Interface swaps in a minibinder against an ABM domain-containing protein from Erwiniaceae

Target sequence: MLMVVVKMKVSSADYARFKPLLVDNAAASLMEEGCFCFDIGELQEASPGSHAFLLYEVYQDREAFERHLTSAHFLSFDRQTAAMLQHKAIAFYQQIGK

Starting minibinder: GGGLSEEERERELARLREENRRFAARLREFFQNALREEVAEARELGASPEEIAEIVEEYLRNYLNVAETFLAMAEEEEEAVEEQQ

Predicted starting complex, target first:
């Protein structure tokens, strides 16, 4: 399985708009064939004026992740939020154990 | 057991690179077709040149973000194989 960790930061000005878009994208992503996990969290110890989020995603394989990247819900999310992001980082992990 | 042998590394890198080339081509075709269709629709509805430019700009941002995600994935995959010596 392919595991993807995404970290994103937005300003307080964008927070109210960003959060429901992220939640809706997560819900739609879980409906994809081969998306097994799409957990989203908000950093509890955020800096003043900035809000940080963690996304933990699990896909069956690389092909499932490629379908996610070209899905209507992801592209809509990305288009609507691109200008809100102060920071975005992505890391990829191959599942080990179990 | 350790990582891959040198021959196994070469085969794995070749497979990854071929898979990456195929996906890059599909990604390019997907965005080219999607943009062409959206521009054609907008022109049919009487979109101004400024509205067309905005559509193109939004598609370029989408494509660049997806391409950067893909590049990050491909680079990590290749590094992992190369570090198995």
């Amino acid at each position: 399985m392919l595991m993807v960790v995404v970290k994103m930061k937005v300003s307080s000005a964008d927070y109210a708009r960003f959060k429901p878009l992220l939640v809706d994208n997560a819900a739609a992503s879980l409906m994809e064939e081969g998306c097994f996990c799409f957990d989203i969290g908000e950093l509890q110890e955020a800096s003043p004026g900035s809000h940080a989020f963690l996304l933990y995603e699990v896909y069956q394989d690389r092909e499932a992740f490629e379908r996610h990247l070209t899905s209507a819900h992801f592209l809509s999310f990305d288009r609507q939020t691109a200008a809100m992001l102060q920071h975005k980082a992505i890391a990829f992990y191959q599942q080990i154990g179990k | 057991g350790g990582g891959l042998s040198e021959e196994e590394r070469e085969r794995e890198l070749a497979r990854l690179r071929e898979e990456n080339r195929r996906f890059a081509a599909r990604l390019r075709e997907f965005f080219q077709n999607a943009l062409r269709e959206e521009v054609a629709e907008a022109r049919e509805l009487g979109a101004s040149p400024e509205e067309i430019a905005e559509i193109v700009e939004e598609y370029l941002r989408n494509y660049l973000n997806v391409a950067e995600t893909f590049l990050a994935m491909a680079e990590e995959e290749e590094e992992a194989v190369e570090e198995q010596q």

All structures and binding changes here come from a model's predictions, and none has been measured.

Round 1. E19Q with N65K is expected to reduce affinity sharply. The binder's Glu19 lies against target Arg62, close to the like-charged target Glu66, while binder Asn65 hydrogen bonds to target Asp78. Lysine might seem a natural partner for that aspartate, but its extra length may not fit where the short amide does. The variant has no reliable pose to check this against, and the starting design remains the baseline.

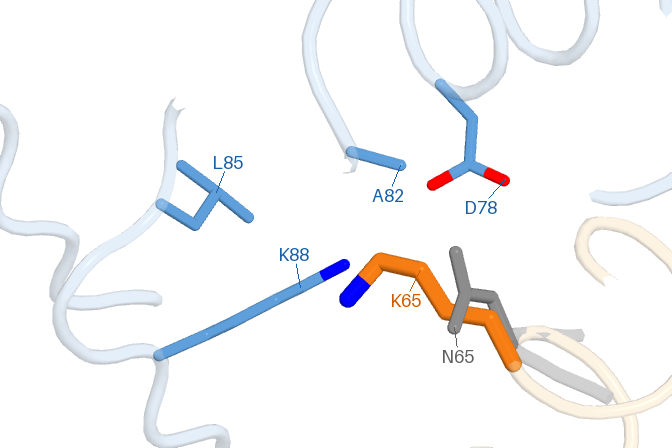
N65K overlaid on the earlier pose near target Asp78, Ala82 and Lys88, with the old side chain gray, the new one orange and target residues blue. These views use one predicted model apiece and draw its polar contacts as dashes; the text follows the consensus of the predictions, so the two can differ.

Round 2. E19R, F31M and E58D together are predicted to be harmful. Arginine removes the like-charge pairing with target Glu66 but could create another with target Arg62. The other swaps alter binder Phe31, which rests on target Leu75, and shorten binder Glu58, which rests on target Arg79. The model cannot place this variant with confidence, so the cause stays open.

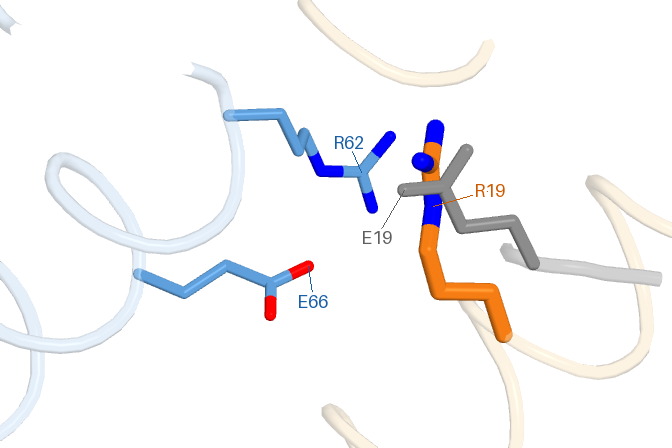
E19R beside target Arg62 and Glu66.

Round 3. The pair E58P and A72R brings a large predicted loss. Both sit in the binder's second helix, where Glu58 meets target Arg79 and Ala72 only grazes target Phe92. Proline lacks the backbone NH that a helix needs, and arginine is far bulkier than alanine. Either could upset the fit, though no dependable complex emerges to show it.

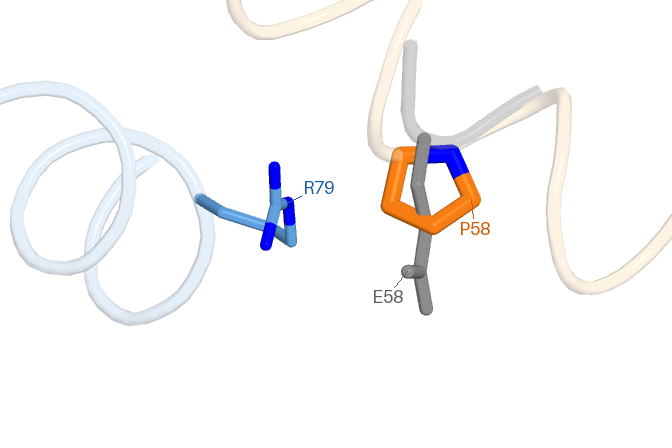
E58P overlaid on the earlier pose, next to target Arg79.

Round 4. E19D, F30I and E77D are computed to be unfavorable as a set. Binder Glu19 and Glu77 both reach target Arg62, the latter through a salt bridge, and aspartate keeps their charge with less reach. Isoleucine replaces the binder ring that covers target Thr70 and Leu75. The pose is too uncertain to single out any swap.

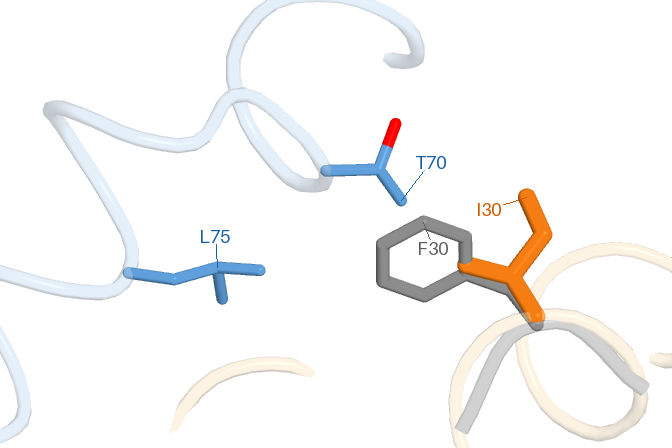
F30I overlaid on the earlier pose, by target Thr70 and Leu75.

Round 5. Combining F30P, M73L and E76Y is predicted to be harmless, with no real gain, so the baseline stays. Binder Pro30 gives up the phenylalanine's contacts. Binder Leu73 keeps target Phe65 and Phe92 and trades Arg62 for Leu2. Binder Tyr76 lies against target Phe92 and Tyr93 and hydrogen bonds to the backbone of Gln94, whereas the glutamate bonded to that of Phe92. Gains and losses may be cancelling.

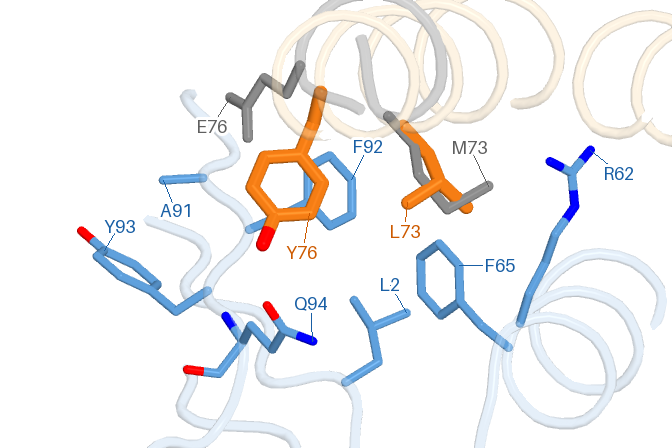
M73L and E76Y among target Leu2, Arg62, Phe65, Phe92, Tyr93 and Gln94.

Round 6. R26F with M73L is expected to reduce affinity greatly. Arg26, on the binder's first helix, forms a salt bridge with target Glu66, which phenylalanine cannot do. Since M73L was tolerated in round 5, the missing bridge is the likelier cause. That is only an inference, because the leucine had different companions there and this variant has no trustworthy pose.

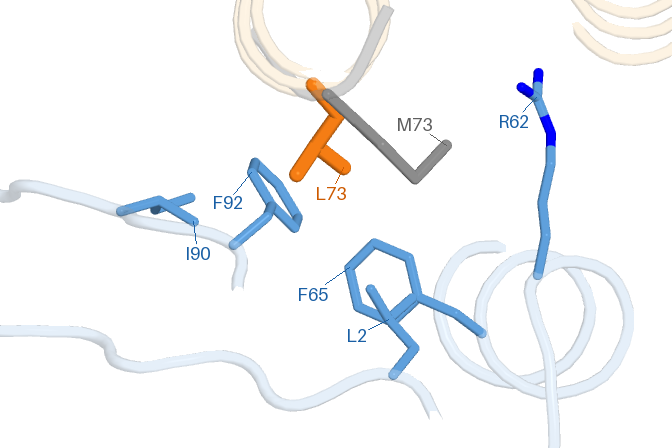
M73L overlaid on the earlier pose, with target Leu2, Arg62, Phe65, Ile90 and Phe92.

Round 7. N20D, V66A and F70L are computed to be strongly unfavorable. In the baseline, binder Asn20 hydrogen bonds to target Arg62, binder Val66 sits against target Leu69, and binder Phe70 just brushes Arg62. Aspartate could in principle pair with the arginine, but the other swaps remove hydrophobic bulk that may support the interface or the binder's fold. The model settles on no clear arrangement.

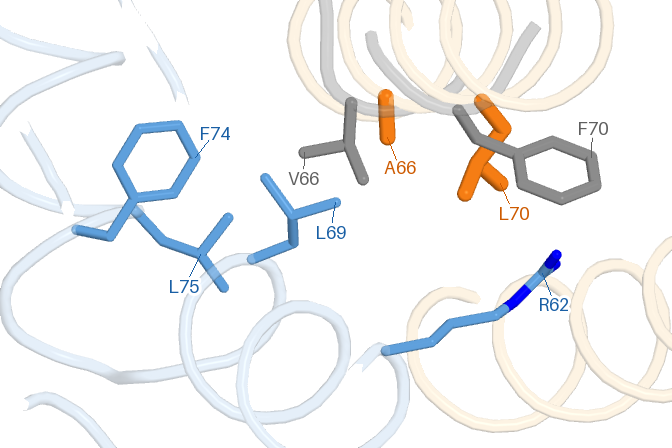
V66A and F70L overlaid on the earlier pose, near target Arg62, Leu69, Phe74 and Leu75.

Round 8. For N65Y plus E77K, the predicted loss is large. Tyrosine puts a big ring where binder Asn65 bonds to target Asp78, and lysine turns binder Glu77's attraction to target Arg62 into likely repulsion. As in round 1, replacing Asn65 coincides with a loss of any convincing pose, though in neither round is it changed alone.

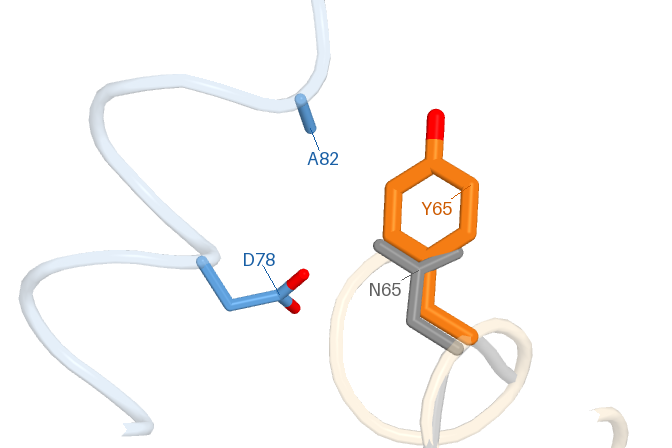
N65Y overlaid on the earlier pose, beside target Asp78 and Ala82.

Round 9. E19K with E58G is expected to enhance affinity greatly, and the pair becomes the new baseline. Binder Lys19 still lies against target Arg62, now as a like charge, but the acid near target Glu66 is gone. Binder Gly58 hardly reaches target Arg79, and binder Glu76 loses its hydrogen bond to the backbone of target Phe92. These contacts do not explain so large a gain. Relief of acid-acid repulsion may contribute, although other replacements of Glu19 did not rescue the variants in rounds 1 and 2.

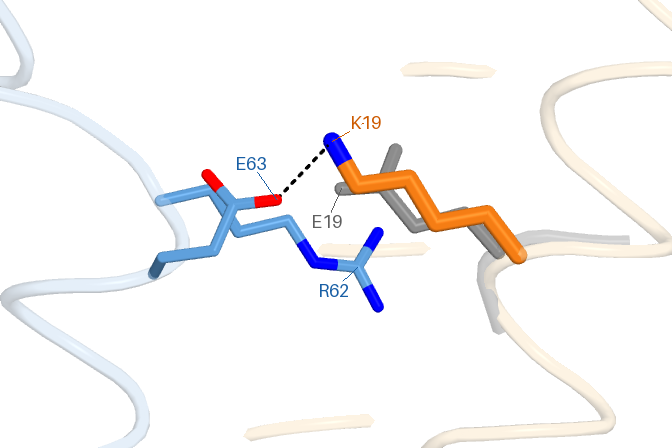
E19K next to target Arg62 and Glu63.

Round 10. G58R and M73N are predicted to be very harmful together. Binder Met73 nestles against target Arg62, Phe65 and Phe92, a largely aromatic patch that a short polar asparagine should suit poorly. Arginine at binder position 58 also brings positive charge near target Arg79. Both explanations are plausible, and no firm pose is available to separate them.

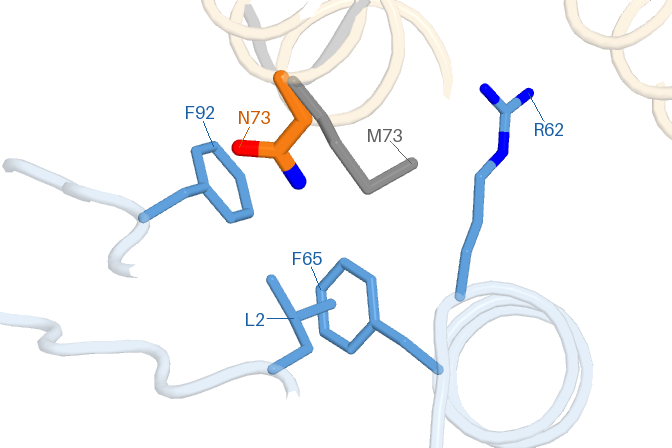
M73N overlaid on the earlier pose, among target Leu2, Arg62, Phe65 and Phe92.

Round 11. T69I with E77Q gives a predicted gain, and both swaps are carried forward. Binder Ile69 keeps the threonine's contacts with target Phe65 and Leu69 and also reaches Ile90, so a fully nonpolar side chain appears to suit this greasy spot. Binder Gln77 replaces the salt bridge to target Arg62 with a hydrogen bond, suggesting that a charge is not required there.

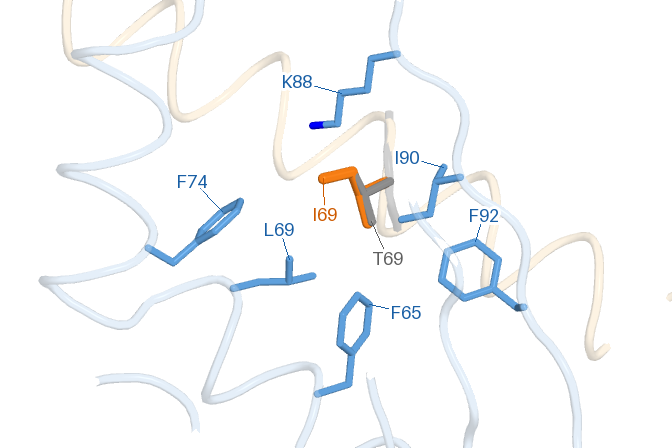
T69I surrounded by target Phe65, Leu69, Phe74, Ile90 and Phe92.

Round 12. R9A and K19L are computed to be about neutral and are not kept. Binder position 9 has no lasting contact with the target before or after. In the current baseline, binder Lys19 touches target Arg62 and forms a salt bridge with Glu63, whereas leucine only skims Arg62. Binder Ile69 also slips off target Ile90. The unchanged outcome suggests that the lysine's bridge is dispensable.

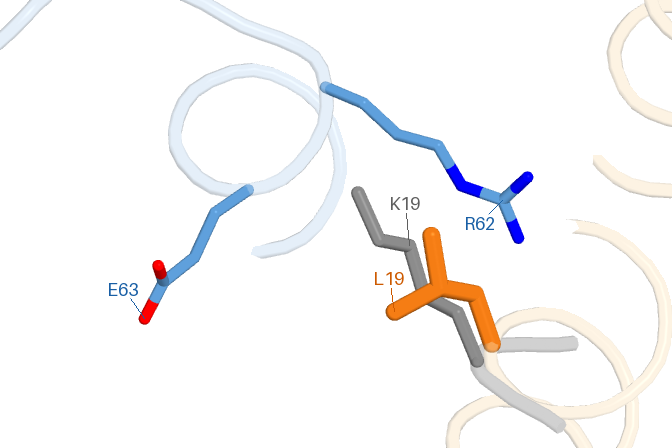
K19L near target Arg62 and Glu63.

Round 13. G2P, A72Q and M73F are predicted to be helpful, and all three enter the baseline. Binder Gln72 rests on target Phe92 and hydrogen bonds to the backbone of Ile90, on a strand that alanine hardly reached. Binder Phe73 retains the methionine's contacts with target Arg62, Phe65 and Phe92 and adds Leu2, although binder Ile69 loses touch with target Phe65 and Leu69. Pro2, in a binder loop, makes no steady contact. The gain probably comes from positions 72 and 73, but their shares are unknown.

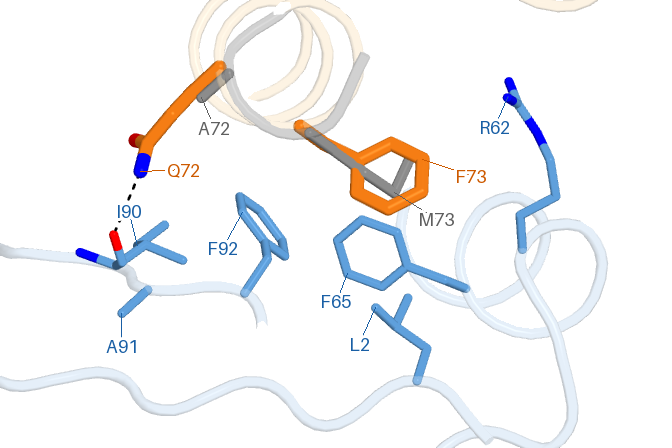
M73F and A72Q with target Leu2, Arg62, Phe65, Ile90 and Phe92.

Round 14. K19Y with F23N is expected to reduce affinity substantially. Binder Tyr19 stays on target Arg62 but cannot form the salt bridge to Glu63. Binder Asn23 hydrogen bonds to target Glu66, which the phenylalanine ring used to cover. Elsewhere in the binder, Arg26 loses its bridge to Glu66 and Phe73 leaves target Phe65. Binder Ile69 regains target Phe65 and Leu69, and binder Phe70 meets Glu66, evidently without compensating. Given round 12, losing Phe23 and disturbing Arg26 seem likelier causes than losing the lysine.

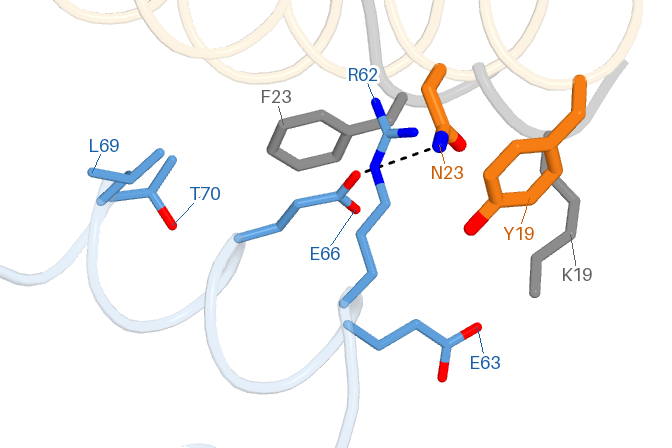
F23N and K19Y alongside target Arg62, Glu63, Glu66, Leu69 and Thr70.

Round 15. The swaps F30V and E54R leave predicted affinity essentially unchanged, so the baseline stands. Binder Val30 keeps target Thr70 but no longer reaches Leu75, and binder position 54 stays out of steady contact. Meanwhile, binder Phe23 picks up target Leu69 and Thr70, and binder Asn62 settles against target Arg79, which may offset the loss. As in round 5, the ring at position 30 looks replaceable.

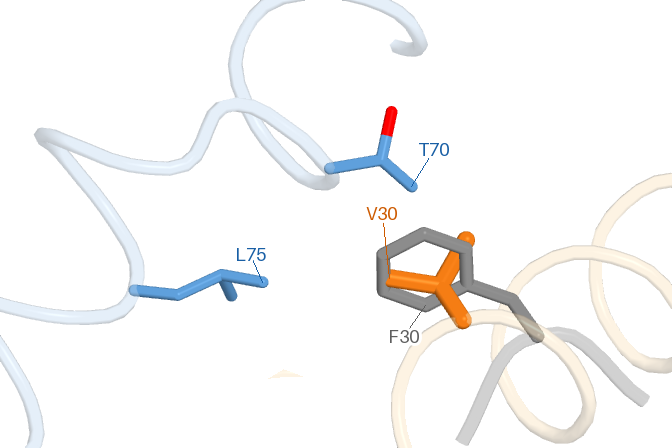
F30V by target Thr70 and Leu75.

Round 16. N20V with F73L is computed to be unfavorable and is dropped. Binder Val20 cannot make the asparagine's hydrogen bond to target Arg62 and scarcely touches it. Binder Leu73 meets the same target residues as the phenylalanine, and binder Ile69 regains target Phe65 and Leu69. The lost hydrogen bond is the most visible cause, though leucine may also fill the patch less well than a ring.

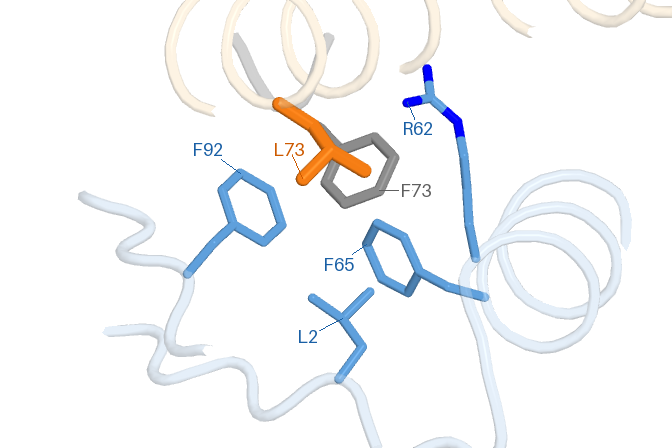
F73L among target Leu2, Arg62, Phe65 and Phe92.

The best design overall is the baseline from round 13, which carries G2P, E19K, E58G, T69I, A72Q, M73F and E77Q. Its modelled interface is confident, and it is predicted to bind far better than the starting design.

Final minibinder: GPGLSEEERERELARLREKNRRFAARLREFFQNALREEVAEARELGASPEEIAEIVEGYLRNYLNVAEIFLQFAEEQEEAVEEQQ

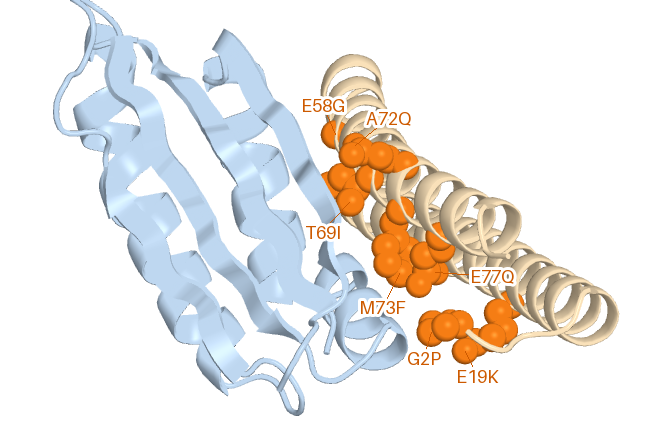
The final complex, with the target pale blue, the binder pale orange and the side chains that differ from the start as orange spheres.

What does this target want from a binder? Every round changes several residues, so these preferences are inferences. The predictions favor hydrophobic side chains on the patch formed by target Leu2, Phe65, Leu69, Ile90 and Phe92: phenylalanine at binder position 73 and isoleucine at 69, with Val66 retained. Beside them, glutamine at binder position 72 can bond to the target's strand backbone.

Along the target's helices, the predictions favor well-placed polar partners. Binder Asn20 and Gln77 hydrogen bond to target Arg62, and binder Arg26 pairs with target Glu66 while binder Phe23 packs against it. Binder Asn62 and Asn65 hold target Asp78, with Asn62 also bonding to Arg79 and the backbone of Leu75, a residue that binder Phe31 covers. Lysine or leucine serves at binder position 19, glycine is accepted at 58, and position 30 tolerates a smaller side chain.

The binder changes to avoid, judging by the company they keep in predicted losses, are a small polar residue at 23 or 73, a nonpolar one at 20 or 26, a long or bulky one at 65, less bulk at 66 and 70 together, proline or arginine at 58, and lysine at 77 facing target Arg62.